Biochemist: The target is glutaredoxin 1 from Alphaproteobacteria: MYDIYTRPNCVWCVRAKDLLSRKGIKFNDLDITNDDLRNDLKSKAPGIKTIPQIFMNGKRIGDYNDLVEHLKITNKI

The starting binder is a nanobody: QVQLVESGGALVQPGGSLRLSCAASGFTFNAVALRWYRQAPGKEREWVAGMFIEFGLTSYEDSVKGRFTISRDDARNTVYLQMNSLKPEDTAVYYCNVKSASEYWGQGTQVTVSS

Here is the predicted structure of the unmutated complex.
């Protein structure tokens, strides 16, 4: 299961979600305007300053470019 | 503060082998991905090999597949690139790259493959 930490008005968040949606890959949209989700992200990825951040089954993939690389390696795109 | 120091670059003959090391300090297990890049004279830096740490997924540029192996030693906080069957076109400065909260680069180590 993919988890995407997002925020409003984020072009790369939209692109990440679109990438997964076009391939029929399920994901959770975790909007960090919710304080609990923001704190959860900070706990999982200390020092992170950019959005989106993508995880798969609790393991960190990284940003959009890392997601693209990971999907290519795993033959999902 | 993260610091990366590459070592192991040398002059070797075609067909030879080298093992590059990248010692990381200032962090332990927050790294997401490990990558090796290289830059030949007059060329842009190109990706060579990568690893997504938590997934154990490795990948390689086509020209090095079967010859190069990326690995890591968690106890030593060190990344390796084993290079076998070296060719003159592998001549380059090799850079270690670590992705964590930020992206970090080493200063590079020179590999020269020549008769």
């Amino acid at each position: 299961m993919y988890d995407i930490y997002t925020r409003p008005n984020c072009v790369w968040c939209v692109r990440a979600k679109d990438l997964l949606s076009r391939k029929g890959i399920k994901f959770n949209d975790l909007d960090i305007t919710n304080d609990d989700l923001r704190n959860d992200l900070k706990s999982k990825a200390p020092g992170i300053k950019t959005i989106p951040q993508i995880f798969m089954n609790g393991k960190r993939i990284g940003d959009y470019n890392d997601l693209v690389e990971h999907l290519k390696i795993t033959n999902k795109i | 503060q993260v610091q990366l120091v590459e070592s192991g670059g040398a002059l070797v003959q075609p067909g030879g082998s080298l093992r590059l090391s990248c010692a990381a300090s200032g962090f332990t297990f927050n790294a997401v991905a490990l990558r090796w890049y290289r830059q030949a004279p007059g060329k842009e830096r190109e990706w060579v090999a990568g690893m997504f740490i938590e997934f154990g997924l490795t990948s390689y540029e086509d020209s090095v597949k079967g010859r190069f192996t990326i690995s890591r030693d968690d106890a030593r906080n060190t990344v390796y690139l084993q290079m076998n069957s070296l060719k003159p076109e592998d001549t380059a400065v090799y850079y270690c790259n670590v992705k964590s909260a930020s992206e970090y680069w080493g200063q590079g180590t020179q590999v020269t493959v020549s008769s």

How does it sit on the target?

Structural biologist: Every structure and binding outcome here is a prediction from a modeled interface, not a measurement. Numbering is sequential along each chain, with no antibody scheme.

In CDR2, binder F52, F55, L57 and S59 cover a patch running from target strand residues M56, K59 and I61 to helix residues H70, I73 and T74. Binder R35 forms salt bridges with target D66 and E69, and binder K99 with D63 and D66. Binder V32 rests against target R60 and I61.

Biochemist: What happens with F to Y at position 52 and K to Y at position 99 of the binder?

Structural biologist: Predicted binding is greatly reduced, and the mutant cannot be placed reliably. Adding a hydroxyl to the ring lying against target I61 and I73 may hurt, as may removing the charge paired with D63 and D66.

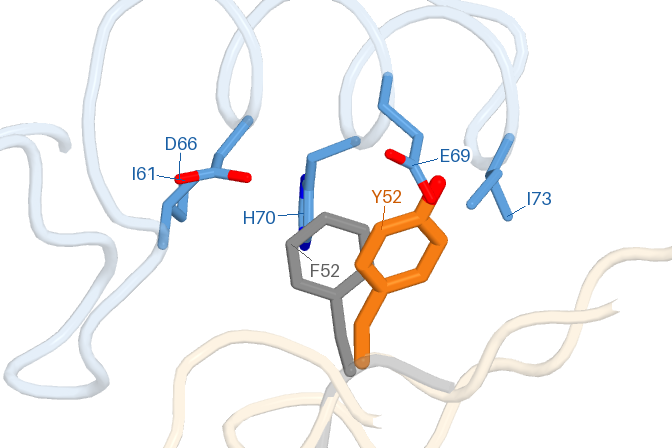
F to Y at position 52, overlaid on the earlier pose near target I61, H70 and I73, with the old side chain gray, the new orange and target residues blue. These views use one predicted model apiece and draw its polar contacts as dashes; the text goes by what most predictions agree on, which may be fewer bonds.

Biochemist: And V to E at position 32, F to T at 52 and S to N at 100?

Structural biologist: This is expected to be a much weaker binder, with no dependable pose. Threonine probably cannot span target I61 and the helix, and glutamate may repel target D66.

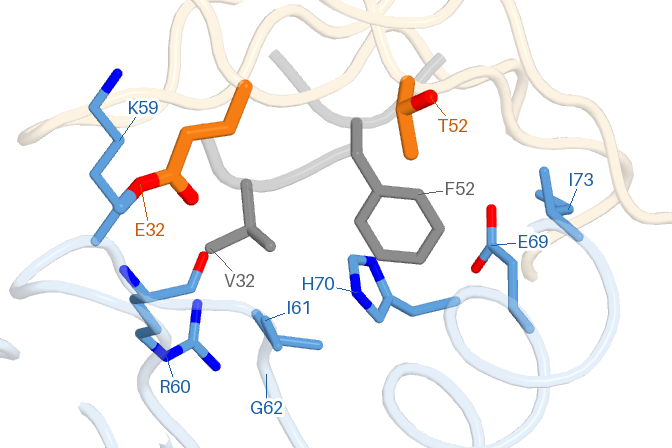
F to T at position 52 and V to E at 32, with target R60, I61 and H70.

Biochemist: What about F to M at position 52, F to L at 55 and L to T at 57?

Structural biologist: The predicted effect is strongly negative. The new contacts are uncertain, but losing both rings plausibly strips the cover from target M56, I61 and H70. The starting design remains the current lead.

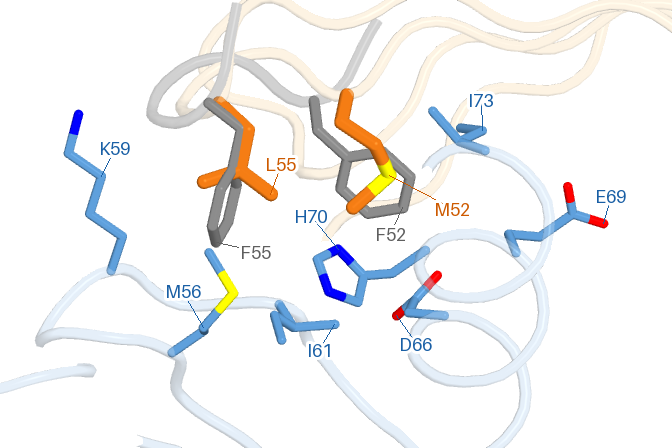
F to L at position 55 and F to M at 52, with target M56, I61 and H70.

Biochemist: How about V to N at position 32 and A to G at 101?

Structural biologist: Predicted binding is improved, making this the current lead. Binder N32 keeps valine's packing, and adds hydrogen bonds to target D66 and the I61 backbone. Binder G101 trades alanine's contact with target G47 for glancing ones, while binder N30 gains a hydrogen bond to the target's P46 backbone. The added bonds may explain the gain, though neither replacement appears alone.

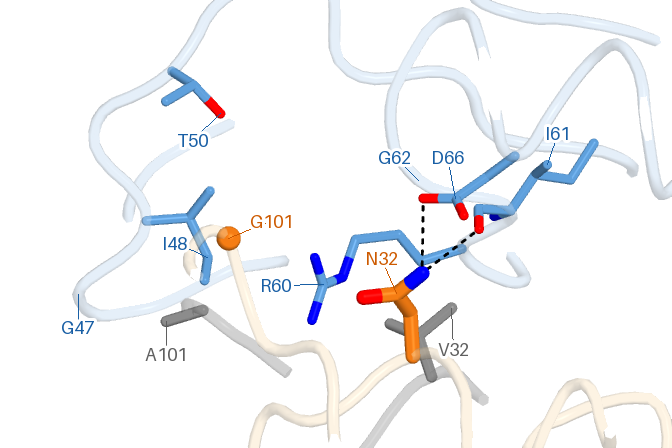
V to N at position 32 and A to G at 101, with target G47, R60, I61 and D66.

Biochemist: On that background, T to P at position 28, A to P at 31 and A to L at 33?

Structural biologist: The set is computed to be favorable and is carried forward. None of the old residues holds a steady contact. Now P31 grazes target R60, L33 grazes target D66 and E69, and P28 stays clear. Those contacts explain little; the prolines might stiffen CDR1.

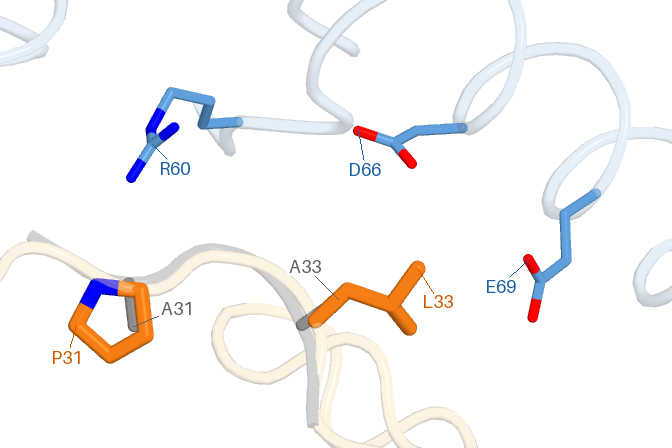
A to L at position 33 and A to P at 31, with target R60, D66 and E69.

Biochemist: What of L to Y at position 33, E to K at 54 and F to G at 55?

Structural biologist: Predicted binding is sharply reduced, and no convincing pose emerges. Glycine removes the ring covering target M56 and I61, and lysine may be repelled by target K59 and R60.

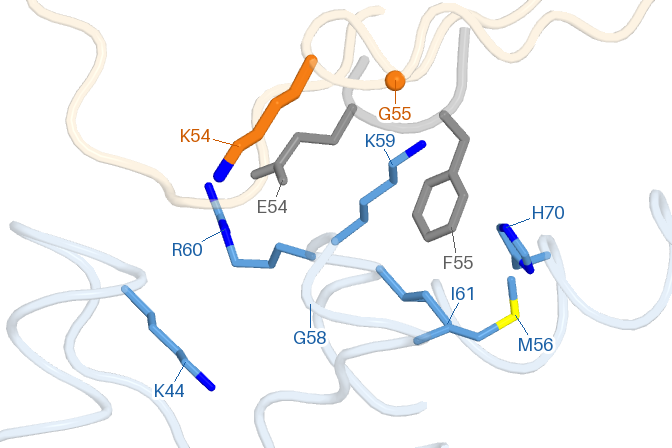
F to G at position 55 and E to K at 54, overlaid on the earlier pose near target M56, K59 and R60.

Biochemist: And N to E at position 30 with E to A at 54?

Structural biologist: This mutant is expected to be a weaker binder. Binder E30 keeps its backbone hydrogen bond to target R60 but loses asparagine's other bonds to P46 and R60. Binder A54 still touches target K59, without glutamate's bond to the R60 backbone.

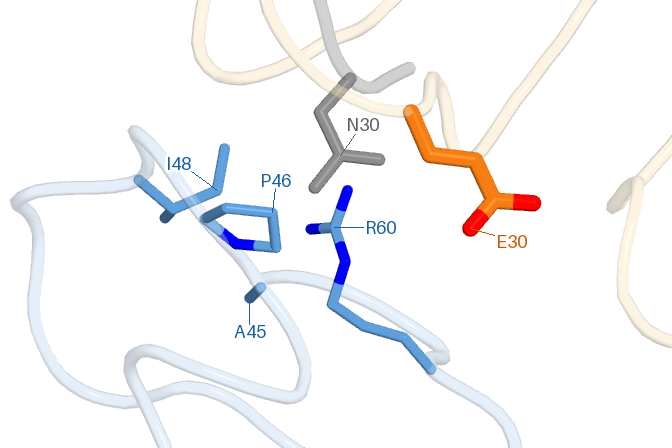
N to E at position 30, with target P46 and R60.

Biochemist: What about F to G at position 29, L to A at 34 and E to G at 54?

Structural biologist: Predicted binding is essentially unchanged, so the current lead stays. Binder G29 brushes target P46, position 34 remains out of contact, and G54 loses the bond to target R60. New packing by binder L33 and L57, on target D66 and T74 respectively, may compensate.

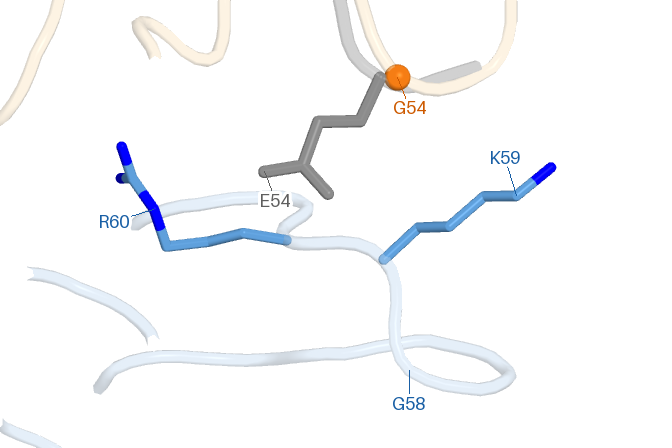
E to G at position 54, with target K59 and R60.

Biochemist: How do R to S at position 35 and F to L at 52 fare?

Structural biologist: They are computed to be highly unfavorable, leaving the pose uncertain. Serine cannot form arginine's salt bridges to target D66 and E69, and leucine probably fills less of the space beside I61.

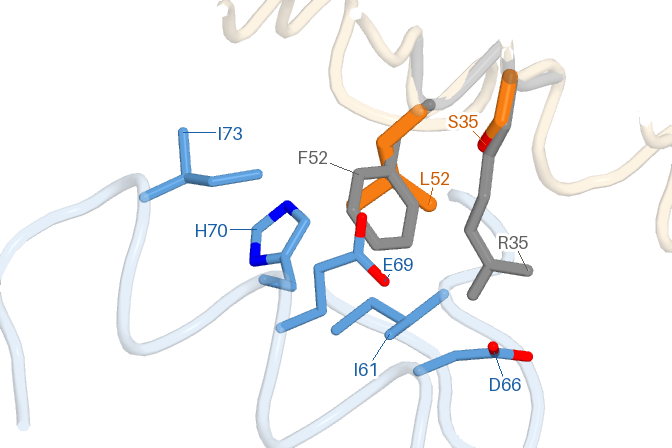
F to L at position 52 and R to S at 35, overlaid on the earlier pose near target I61, D66 and E69.

Biochemist: And L to S at position 57 with S to N at 100?

Structural biologist: The predicted effect is strongly negative. Binder N100 gains a hydrogen bond to target R60, but binder F55 loses its packing there. Small, polar S57 only skims target H70 and I73, so lost packing may outweigh the new bond.

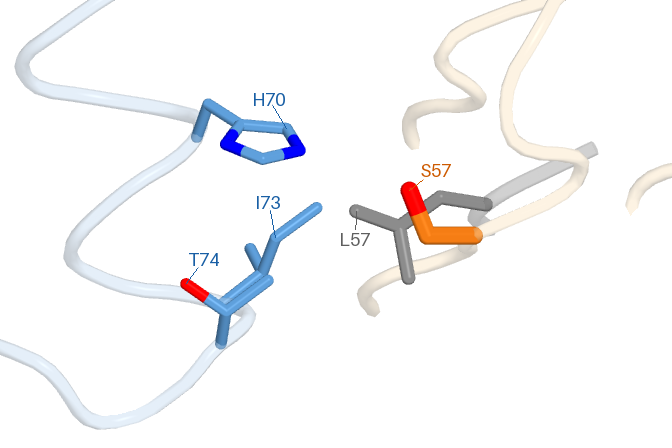
L to S at position 57, with target H70, I73 and T74.

Biochemist: What comes of N to P at position 32 and F to L at 55?

Structural biologist: A much weaker binder is expected. Proline touches target R60 and G62 but lacks asparagine's hydrogen bonds, and leucine retains only target K59. Binder K99 also loses its salt bridge to target D66, and binder L57 leaves target H70.

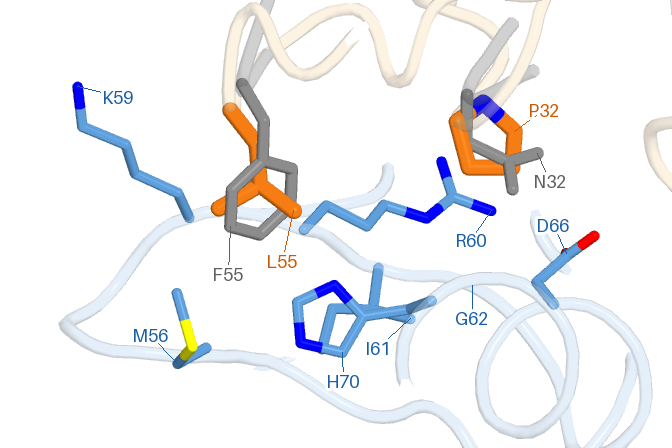
F to L at position 55 and N to P at 32, with target K59, R60, I61 and D66.

Biochemist: Suppose F to L at position 55 comes with P to V at 31 instead?

Structural biologist: Predicted binding is reduced. Binder V31 makes no lasting contact, while L55 holds target M56 and K59 but loses R60, I61 and H70. Although binder N30 picks up target A45, binder L57 again leaves target H70. Leucine at 55 seems too small to bridge strand and helix.

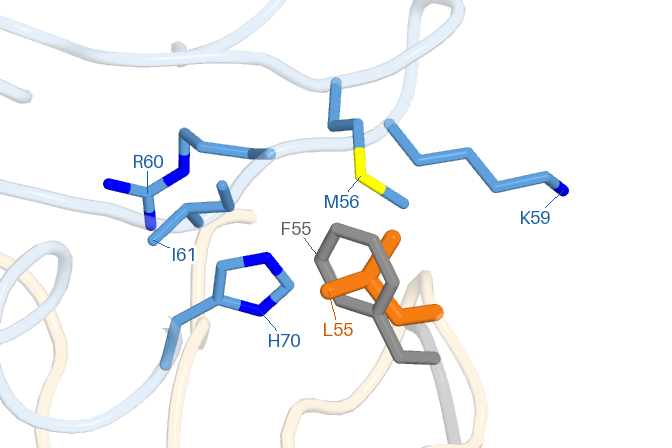
F to L at position 55, with target M56, K59, I61 and H70.

Biochemist: What about F to Y at position 52, L to M at 57 and S to T at 100?

Structural biologist: Together they are computed to be very unfavorable. Without a trustworthy pose, contacts cannot explain why, though both mutants carrying Y52 fare badly, suggesting little room for its hydroxyl.

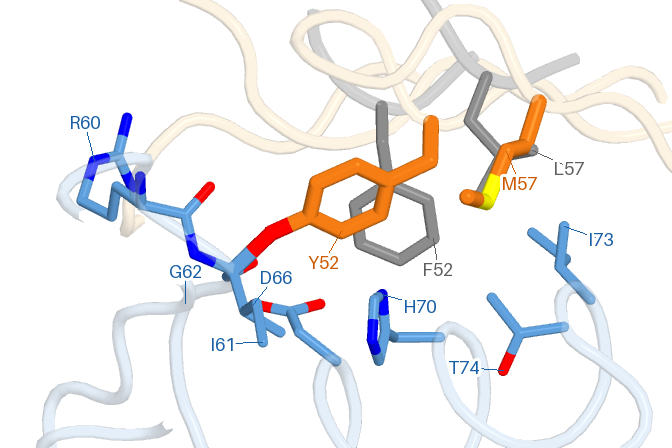
F to Y at position 52 and L to M at 57, with target I61, H70 and I73.

Biochemist: And F to G at position 29 with S to Y at 100?

Structural biologist: This is expected to be a stronger binder and becomes the current lead. Where serine hardly reaches target I48, tyrosine lies against P46, I48 and R60 and hydrogen bonds to the P46 backbone. A ring with a polar tip seems suited to that loop, though binder G29, brushing target P46, may contribute. Binder L57 also gains target T74, while binder E54 stops packing against target R60.

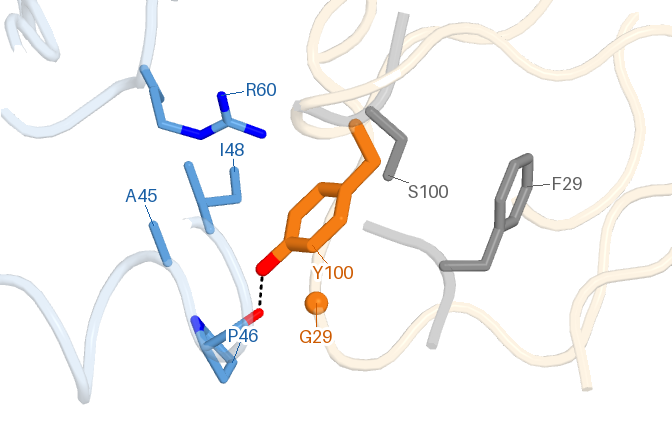
S to Y at position 100 and F to G at 29, with target P46, I48 and R60.

Biochemist: From there, L to K at position 33 and F to L at 52?

Structural biologist: Predicted binding is greatly reduced. Binder K33 forms salt bridges with target D66 and E69, but binder R35 loses its own to E69. Binder L52 keeps only target H70 and I73, and binder L57 loses target H70 and T74. The added charge apparently cannot offset thinner packing.

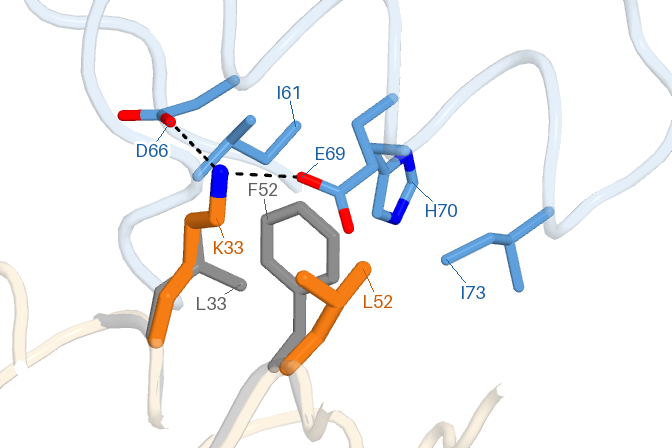
F to L at position 52 and L to K at 33, with target I61, D66 and E69.

Biochemist: How about N to Q at position 32, F to H at 55 and Y to F at 100?

Structural biologist: The predicted effect is strongly negative. Glutamine still bonds to target D66 but misses the I61 backbone, and phenylalanine loses target P46 and R60. Histidine keeps most of the old packing and adds hydrogen bonds to the target's K59 and R60 backbone, so its share is unclear.

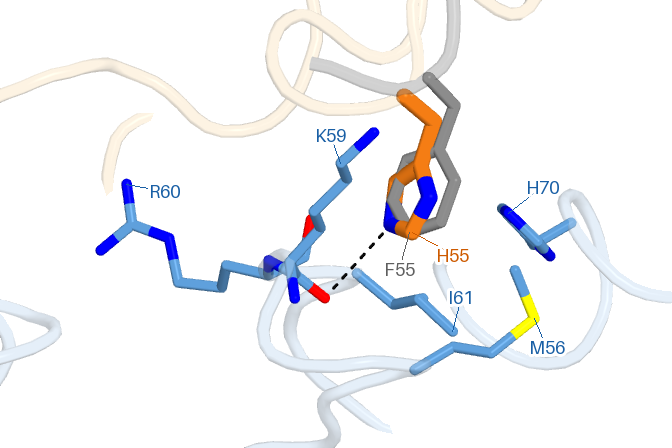
F to H at position 55, with target M56, K59 and R60.

Biochemist: And L to F at position 57 with Y to F at 100?

Structural biologist: That is expected to be a far weaker binder. Binder F57 keeps target H70 and T74 but loses I73. Binder F100 still lies on target P46 and I48, but lacks tyrosine's hydrogen bond and R60 contact. Either replacement could be responsible.

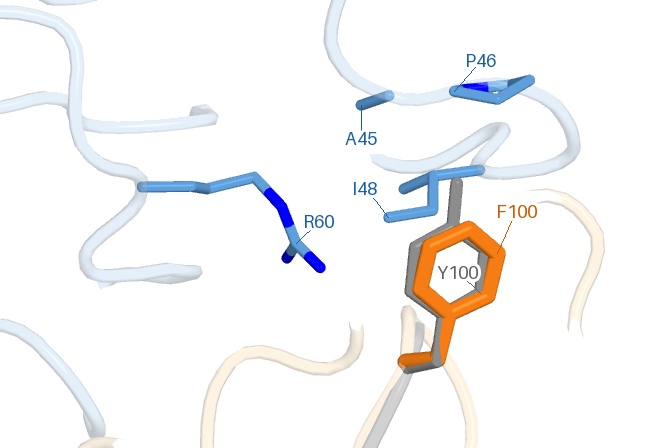
Y to F at position 100, with target P46, I48 and R60.

Biochemist: What of S to F at position 59 and G to D at 101?

Structural biologist: Predicted binding is about the same, and neither is kept. Binder F59 adds target E69 to its I73 contact, perhaps offset by binder F52 losing target I61. Aspartate, like glycine, merely grazes target I48.

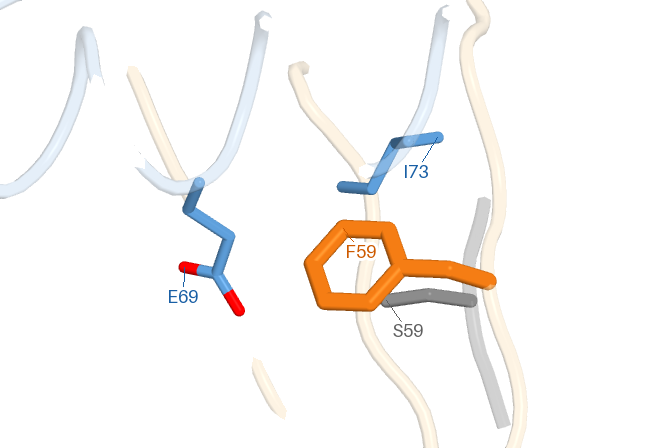
S to F at position 59, with target E69 and I73.

Biochemist: And L to I at position 57, S to R at 59 and Y to L at 100?

Structural biologist: This mutant is computed to be highly unfavorable. Arginine gains a salt bridge to target E69, but isoleucine loses target T74 and leucine keeps only target I48. The looser hold on loop and helix probably outweighs the new charge pair.

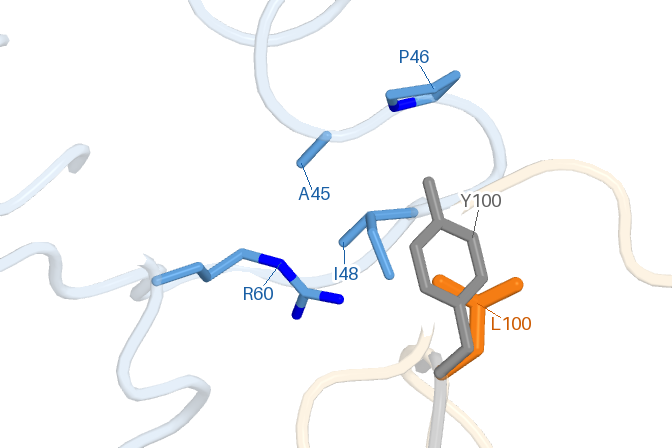
Y to L at position 100, with target P46, I48 and R60.

Biochemist: Which design is best overall?

Structural biologist: The current lead, carrying P28, G29, P31, N32, L33, Y100 and G101, has a confidently modeled interface and is expected to be a much stronger binder than the start: QVQLVESGGALVQPGGSLRLSCAASGFPGNPNLLRWYRQAPGKEREWVAGMFIEFGLTSYEDSVKGRFTISRDDARNTVYLQMNSLKPEDTAVYYCNVKYGSEYWGQGTQVTVSS

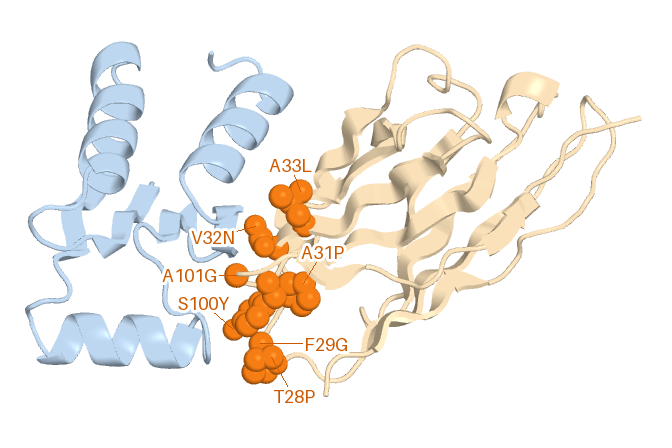
The whole final complex, with the target pale blue, the binder pale orange and side chains that differ from the start as orange spheres.

Biochemist: So what does this target want from a binder?

Structural biologist: The replacements come in groups, so individual preferences are inferred. The predictions favor a hydrophobic core of binder F52, F55 and L57 over target M56, I61, H70 and I73. Around it, they favor a short amide at binder position 32, bonding to target D66 and the I61 backbone, and tyrosine at 100, covering the target's P46 loop and bonding to its backbone. Positive side chains at binder positions 35 and 99 complement target D63, D66 and E69.

Binder positions 54, 59 and 101 appear more tolerant. The predictions argue against shrinking the core or making it more polar, even by a hydroxyl at 52, against removing the hydroxyl at 100, and against trading close packing for an extra salt bridge.